The target is a phage tail assembly protein from Gammaproteobacteria, or possibly one domain of it. The site is mostly helical, with one stretch running from K39 to G46 and another from L73 to G89.

Target sequence: MENPNSATITLNVPIKTSDKPIGSFTMRKPSAGELRGVKLFDMMQGDTAAYIEVLPRVTNPALTKGQAASLDLSDILQVMEKVGDWFAGKSESTPAA

The starting design is a 90-residue helical minibinder: SEDEEDEELGLLAARLGRIQLSMVRKMPARGRRELAESAGDPDESEAGAIKRLFRQTLRLLRKRAKKASKKVRKVIRKVIREIEDFLADN

The predicted pose of the binder on its target:
């Protein structure tokens, strides 16, 4: 059942809504177009503004920007880690350490 | 509690550092150039931009290590060493 381009994120801090809290969502690997206008450097720093722009584009249920802005830092890092894992799946030269 | 918060923040900082290392190490040369360009300083080299990214994380890690328990401090110090080793090689 696991799709390598999709991940389920179980939130440490559920997102409050006018109805039921969101406790989890699925996220798919962002396309180049879905990353357009988002600085890679900001994402690498864990800058929440970058994730507020990207998450509505790639989540199910689709998060609003307000909901993405309410994410706990630990949950931002969960998202960041999955994004990093997806980019690690590309063929690439090994950087000099 | 404040002690639990300091433990959590220390572990989160360590996790951030390890994620950054994993991404930068796996990133192709084009991706590293893109990262450097997105850093916003046209006079900064690729190595300089990566160093600046990690300097910010090292500052955070060192701050958290001072507040952390011995157990969490050990985790943070390991990540600090890994980042420092990476920077020394680049």

All structures and outcomes here are computed, with no affinity measurements behind them. Mutations are always in the binder, and each trial is compared with the running best, initially the starting design.

## Trial 1

In M23P/R25H/F86Y, only M23 starts with steady contacts, lying against the target's M44 and G84. The variant is predicted to be severely deleterious, and no reliable complex emerges. A proline within helix 1 is the likeliest culprit, though it is not tested alone.

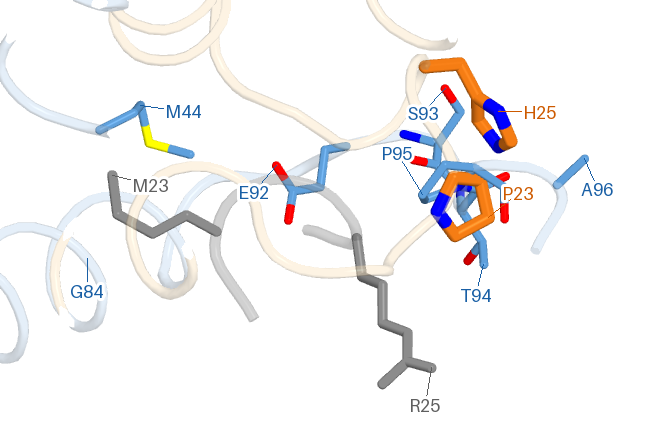
M23P and R25H overlaid on the earlier pose near target M44 and G84, with old side chains gray, new ones orange and target residues blue. In every panel, a dashed line is a polar contact in that particular model; the text follows the consensus of the predictions, so the two can differ.

## Trial 2

L16A/K26N changes a leucine resting on target L77 and M80 and a lysine grazing target A88. The result is a poorer predicted binder. Although N26 settles against A88 and the binder's Q20 against target M44, A16 hardly reaches the leucine's partners, so lost hydrophobic packing probably dominates.

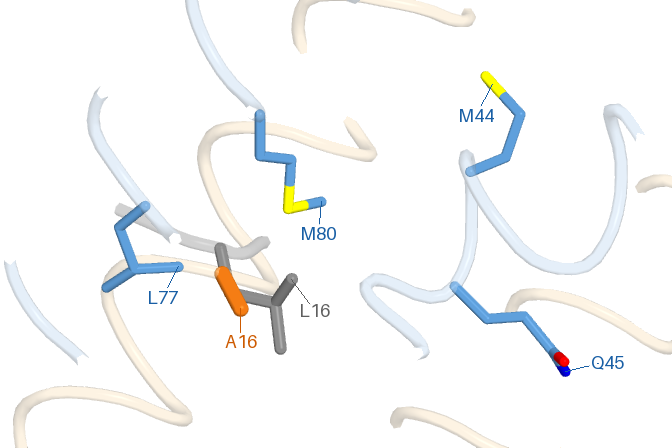
L16A with target M44, Q45, L77 and M80.

## Trial 3

Q20Y replaces a glutamine that hydrogen-bonds to the backbone of target M44. This single mutation is predicted to be highly damaging, leaving no dependable pose. Presumably the rigid ring is too bulky here and cannot reproduce the amide's bond.

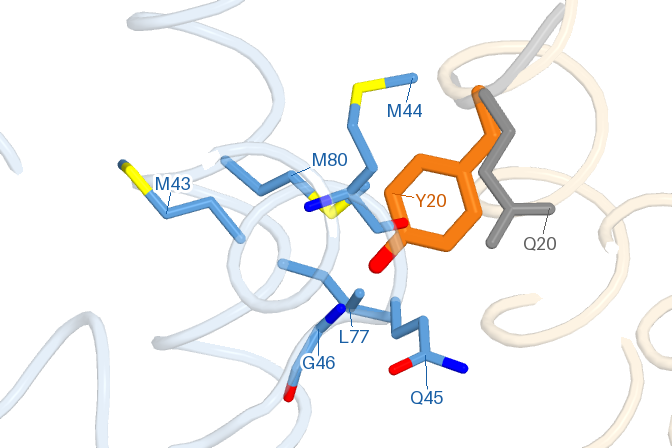
Q20Y overlaid on the earlier pose near target M44, Q45 and G46.

## Trial 4

R15Y/K26M alters the lysine near target A88 and an arginine that lies on target L77 and pairs with E81. It scores far below the running best, and its placement is uncertain. Both positions lose a positive charge facing an acidic target helix, which may contribute.

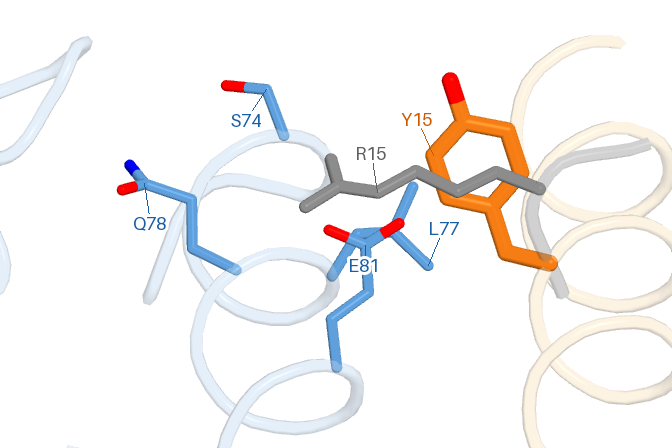
R15Y with target L77, Q78 and E81.

## Trial 5

I19F enlarges a residue seated on target M80 and E81. The mutation is predicted to be neutral and is not kept. The ring also reaches target M44 and G84, while the binder's L16 gains target Q45 and its L35 loses M44. These changes may simply cancel.

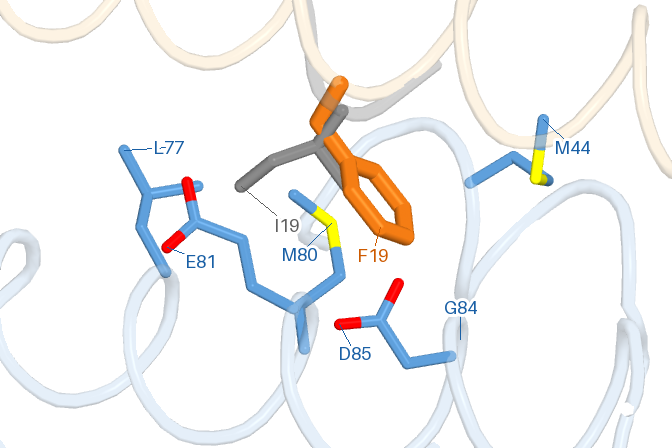
I19F with target M44, M80, E81 and G84.

## Trial 6

Next is L12K/L16F/M27S. L12 covers target L73, S74 and L77, L16 meets L77 and M80, and M27 brushes M44. The variant is predicted to bind much more weakly, with no convincing complex. A charge and a large ring beside L77 could each disturb the fit.

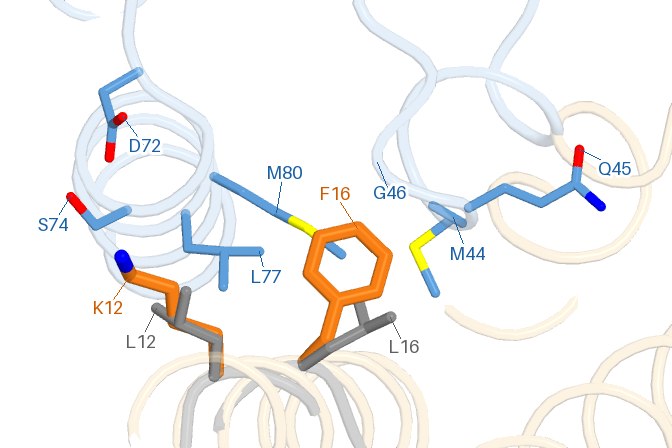
L12K and L16F overlaid on the earlier pose near target S74, L77 and M80.

## Trial 7

I19V/P28K/L53N involves the isoleucine on target M80 and E81, a loop proline without steady contacts, and a leucine on target F41, M44 and Q45. The combination is predicted to be strongly deleterious, and the pose becomes unreliable. Shrinking one hydrophobic contact while making another polar plausibly loosens both parts of the site.

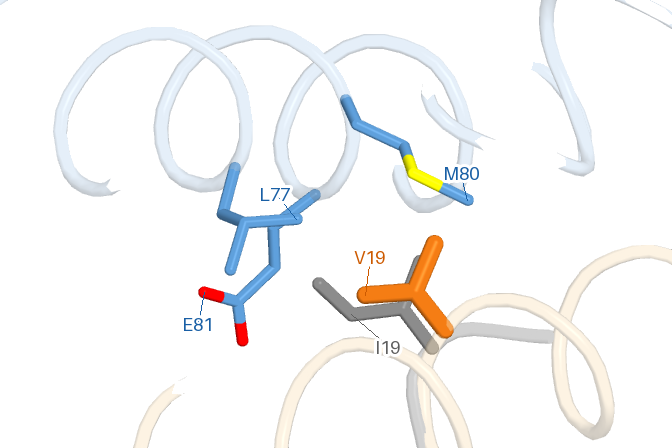
I19V overlaid on the earlier pose near target L77, M80 and E81.

## Trial 8

K26H/L53K changes the lysine skimming target A88 and the leucine against target F41, M44 and Q45. This is a far poorer predicted binder, without a trustworthy pose. Burying a charge against F41 and M44 would be costly, although H26 may share the blame.

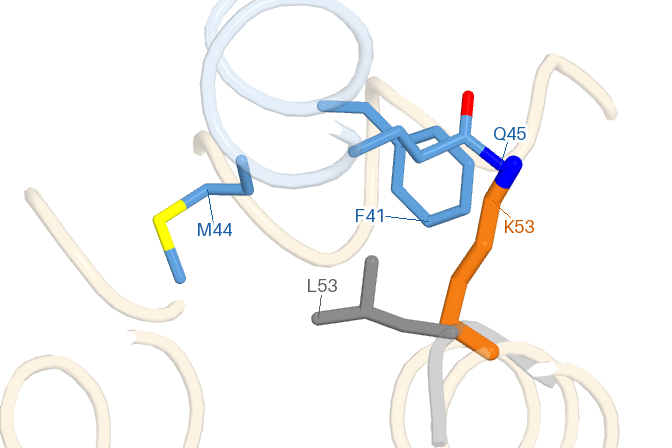
L53K overlaid on the earlier pose near target F41, M44 and Q45.

## Trial 9

A39V enlarges a helix 2 alanine that touches target F41. It is predicted to be beneficial and becomes the running best. Valine keeps the same partner, and its extra methyl groups probably cover the aromatic ring more snugly.

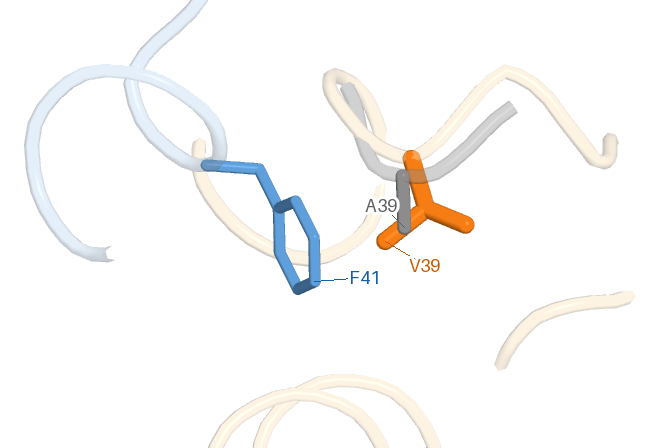
A39V with target F41.

## Trial 10

In R15E/L35Y/L53F, R15 now contacts just target L77, L35 lies on L40, F41 and M44, and L53 on F41, M44 and Q45. The variant scores far below the running best and cannot be placed with confidence. The rings may crowd F41, and glutamate may repel target E81.

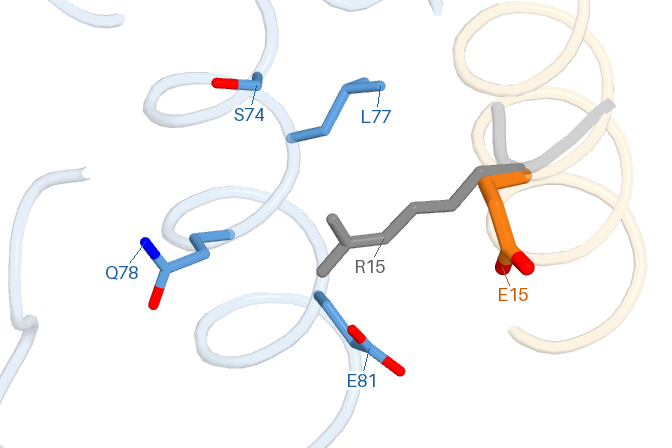
R15E overlaid on the earlier pose near target L77 and E81.

## Trial 11

E34D shortens a glutamate leaning on target L40. The change is predicted to be tolerated, leaving the running best in place. Aspartate scarcely reaches L40, which suggests that this contact contributes little.

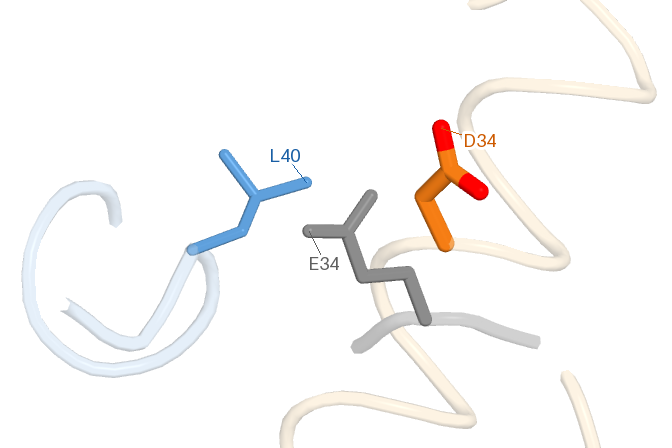
E34D with target L40.

## Trial 12

R15K swaps the arginine on target L77 for another long, basic residue. It is predicted to be neutral and is not carried forward. Lysine still lies against L77, so a flexible stem with a positive tip seems sufficient.

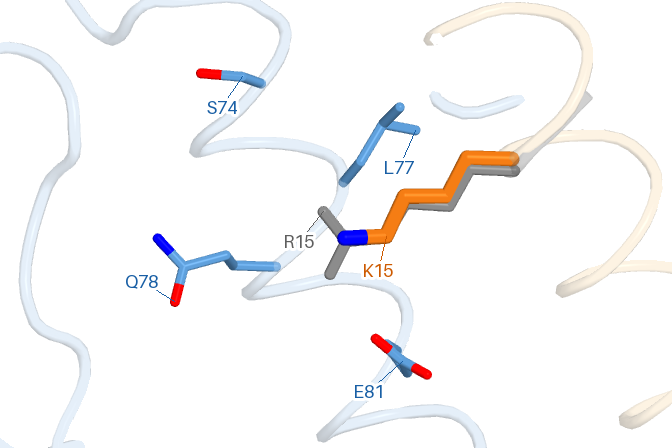
R15K with target L77 and E81.

## Trial 13

S22K/K26R replaces a serine with no steady partner and a lysine lightly touching target D85 and A88. The pair is predicted to be advantageous, and both join the running best. K22 forms salt bridges with target E81 and D85, while R26 rests on A88. Charge complementarity is a likely reason, but the mutations' shares cannot be separated.

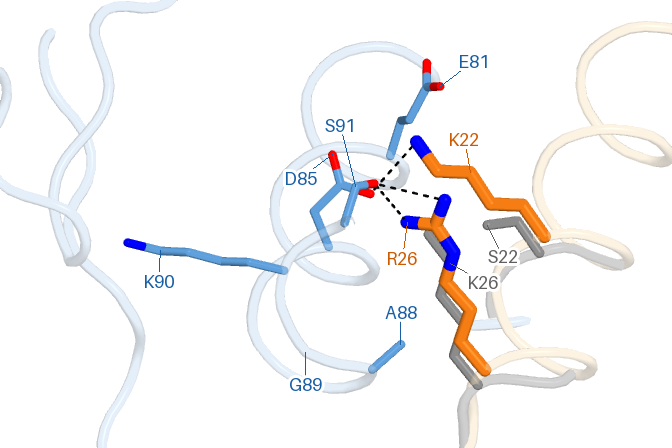
S22K and K26R with target E81, D85 and A88.

## Trial 14

M27I/P28N/L53Y changes loop residues that lie on target M44 and graze F87, respectively, plus the leucine on target F41, M44 and Q45. The variant is predicted to bind far more weakly, with no credible pose. Tyrosine may be too large for the leucine's space, or the loop may lose its shape.

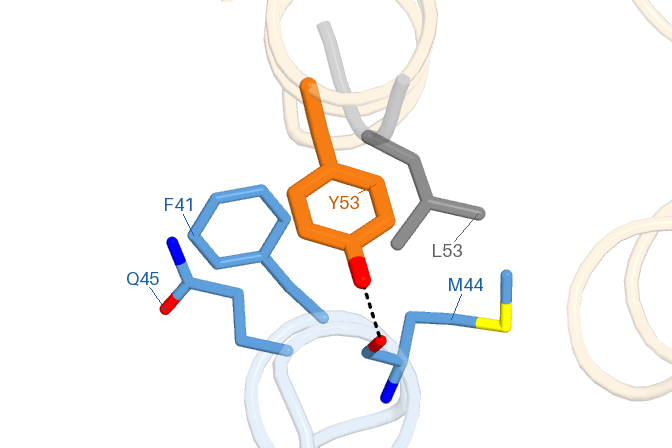
L53Y with target F41, M44 and Q45.

## Trial 15

L35I/S38H alters the leucine on target L40, F41 and M44, and a serine that touches K39 and L40 and hydrogen-bonds to the F41 backbone. The pair is predicted to be very damaging. I35 meets L40 and F87 instead, and H38 has no steady partner. The binder's M23 gains target M80, but V39 loses F41. Helix 2 apparently slips off F41, perhaps because neither replacement has the shape to hold it there.

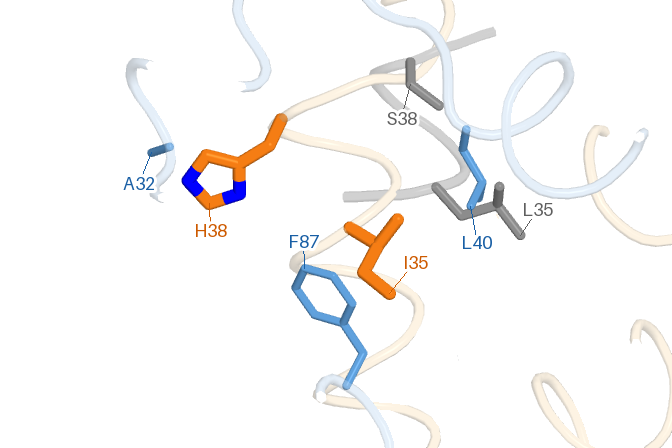
L35I and S38H with target A32, L40 and F87, the old binder overlaid on the new pose.

## Trial 16

In L9N/L35A/A49Y, L9 brushes target L73, L35 sits on L40, F41 and M44, and A49 just reaches F41. The result is a much poorer predicted binder. N9 loses contact and A35 only grazes its partners. Y49 lands on F41 and M44, and the binder's M23 on M80, but L53 loses F41 and R26 loses A88. The tyrosine seems to displace useful packing without making up for the missing leucine.

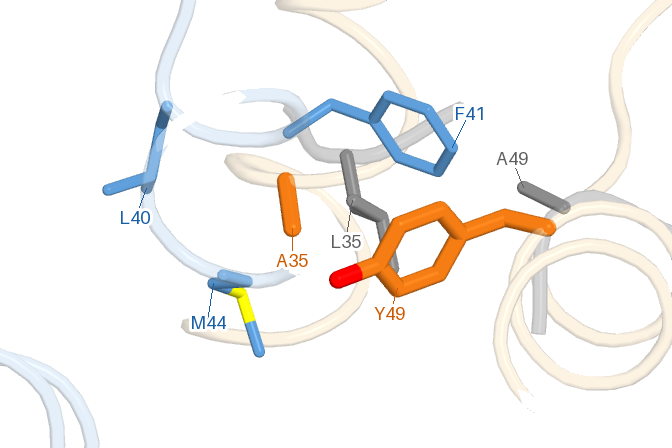
L35A and A49Y with target L40, F41 and M44.

## Trial 17

L16H/M23K replaces the leucine on target L77 and M80 and the methionine on target M44 and G84. It is predicted to be severely deleterious, and no well-defined complex remains. Polar groups are probably hard to bury on this largely nonpolar surface.

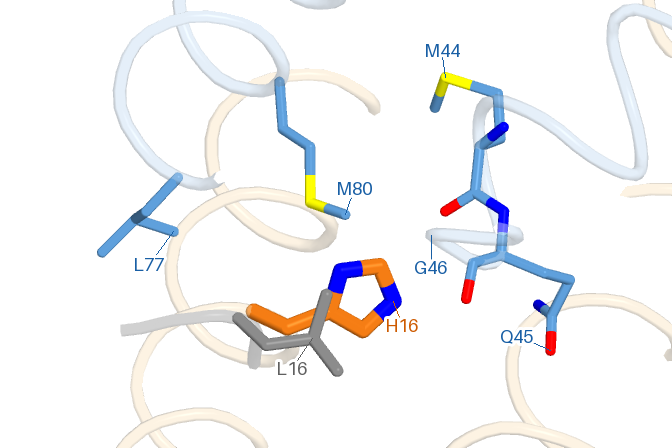
L16H with target M44, L77 and M80.

## Trial 18

L12N/G31Q/E46P changes the leucine on target L73, S74 and L77, a glycine grazing L40, and a glutamate without steady contacts. The variant is predicted to bind more tightly and becomes the running best. N12 keeps the leucine's partners, Q31 hydrogen-bonds to the backbone of target F87, and the binder's M23 gains M80. P46 makes no steady contact. The new bond may help, as may replacing a helical glycine, but no mutation is tested alone.

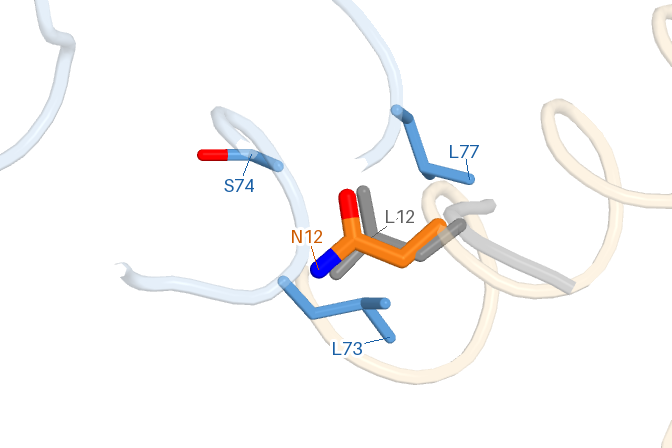
L12N with target L73, S74 and L77.

## The final design

The best design overall carries L12N/S22K/K26R/G31Q/A39V/E46P. It is a far better predicted binder than the starting design, and its interface is modelled with confidence.

Final sequence: SEDEEDEELGLNAARLGRIQLKMVRRMPARQRRELAESVGDPDESPAGAIKRLFRQTLRLLRKRAKKASKKVRKVIRKVIREIEDFLADN

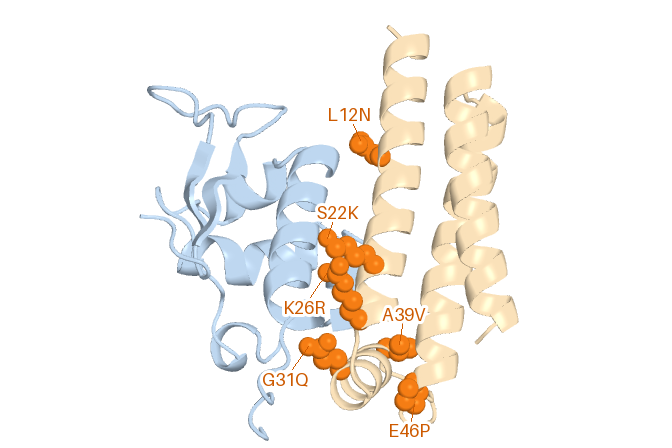
The final complex, target pale blue and binder pale orange, with side chains that differ from the start as orange spheres.

## What this target wants

The predictions favor a close-fitting hydrophobic core. The binder's L16, I19 and M23 cover target L77, M80 and M44, while L35, V39 and L53 surround target F41. Valine improves on alanine at binder position 39, and position 19 also accepts phenylalanine. Every variant replacing L16, M23, L35 or L53 fares worse, though always with other mutations present.

Around that core, the predictions favor polar side chains that reach the target's backbone: Q20 to M44, S38 to F41 and possibly Q31 to F87. The binder's Q56 adds a hydrogen bond to target Q45. Long, basic residues at binder positions 15, 22 and 26 suit the helix bearing target E81 and D85. Position 12 can take asparagine, and position 34 either acid.

The predictions argue against tyrosine at position 20. Less directly, they also discourage proline in the middle of helix 1, charges in the core, shortened core leucines, an acid facing target E81, and extra rings crowding target F41.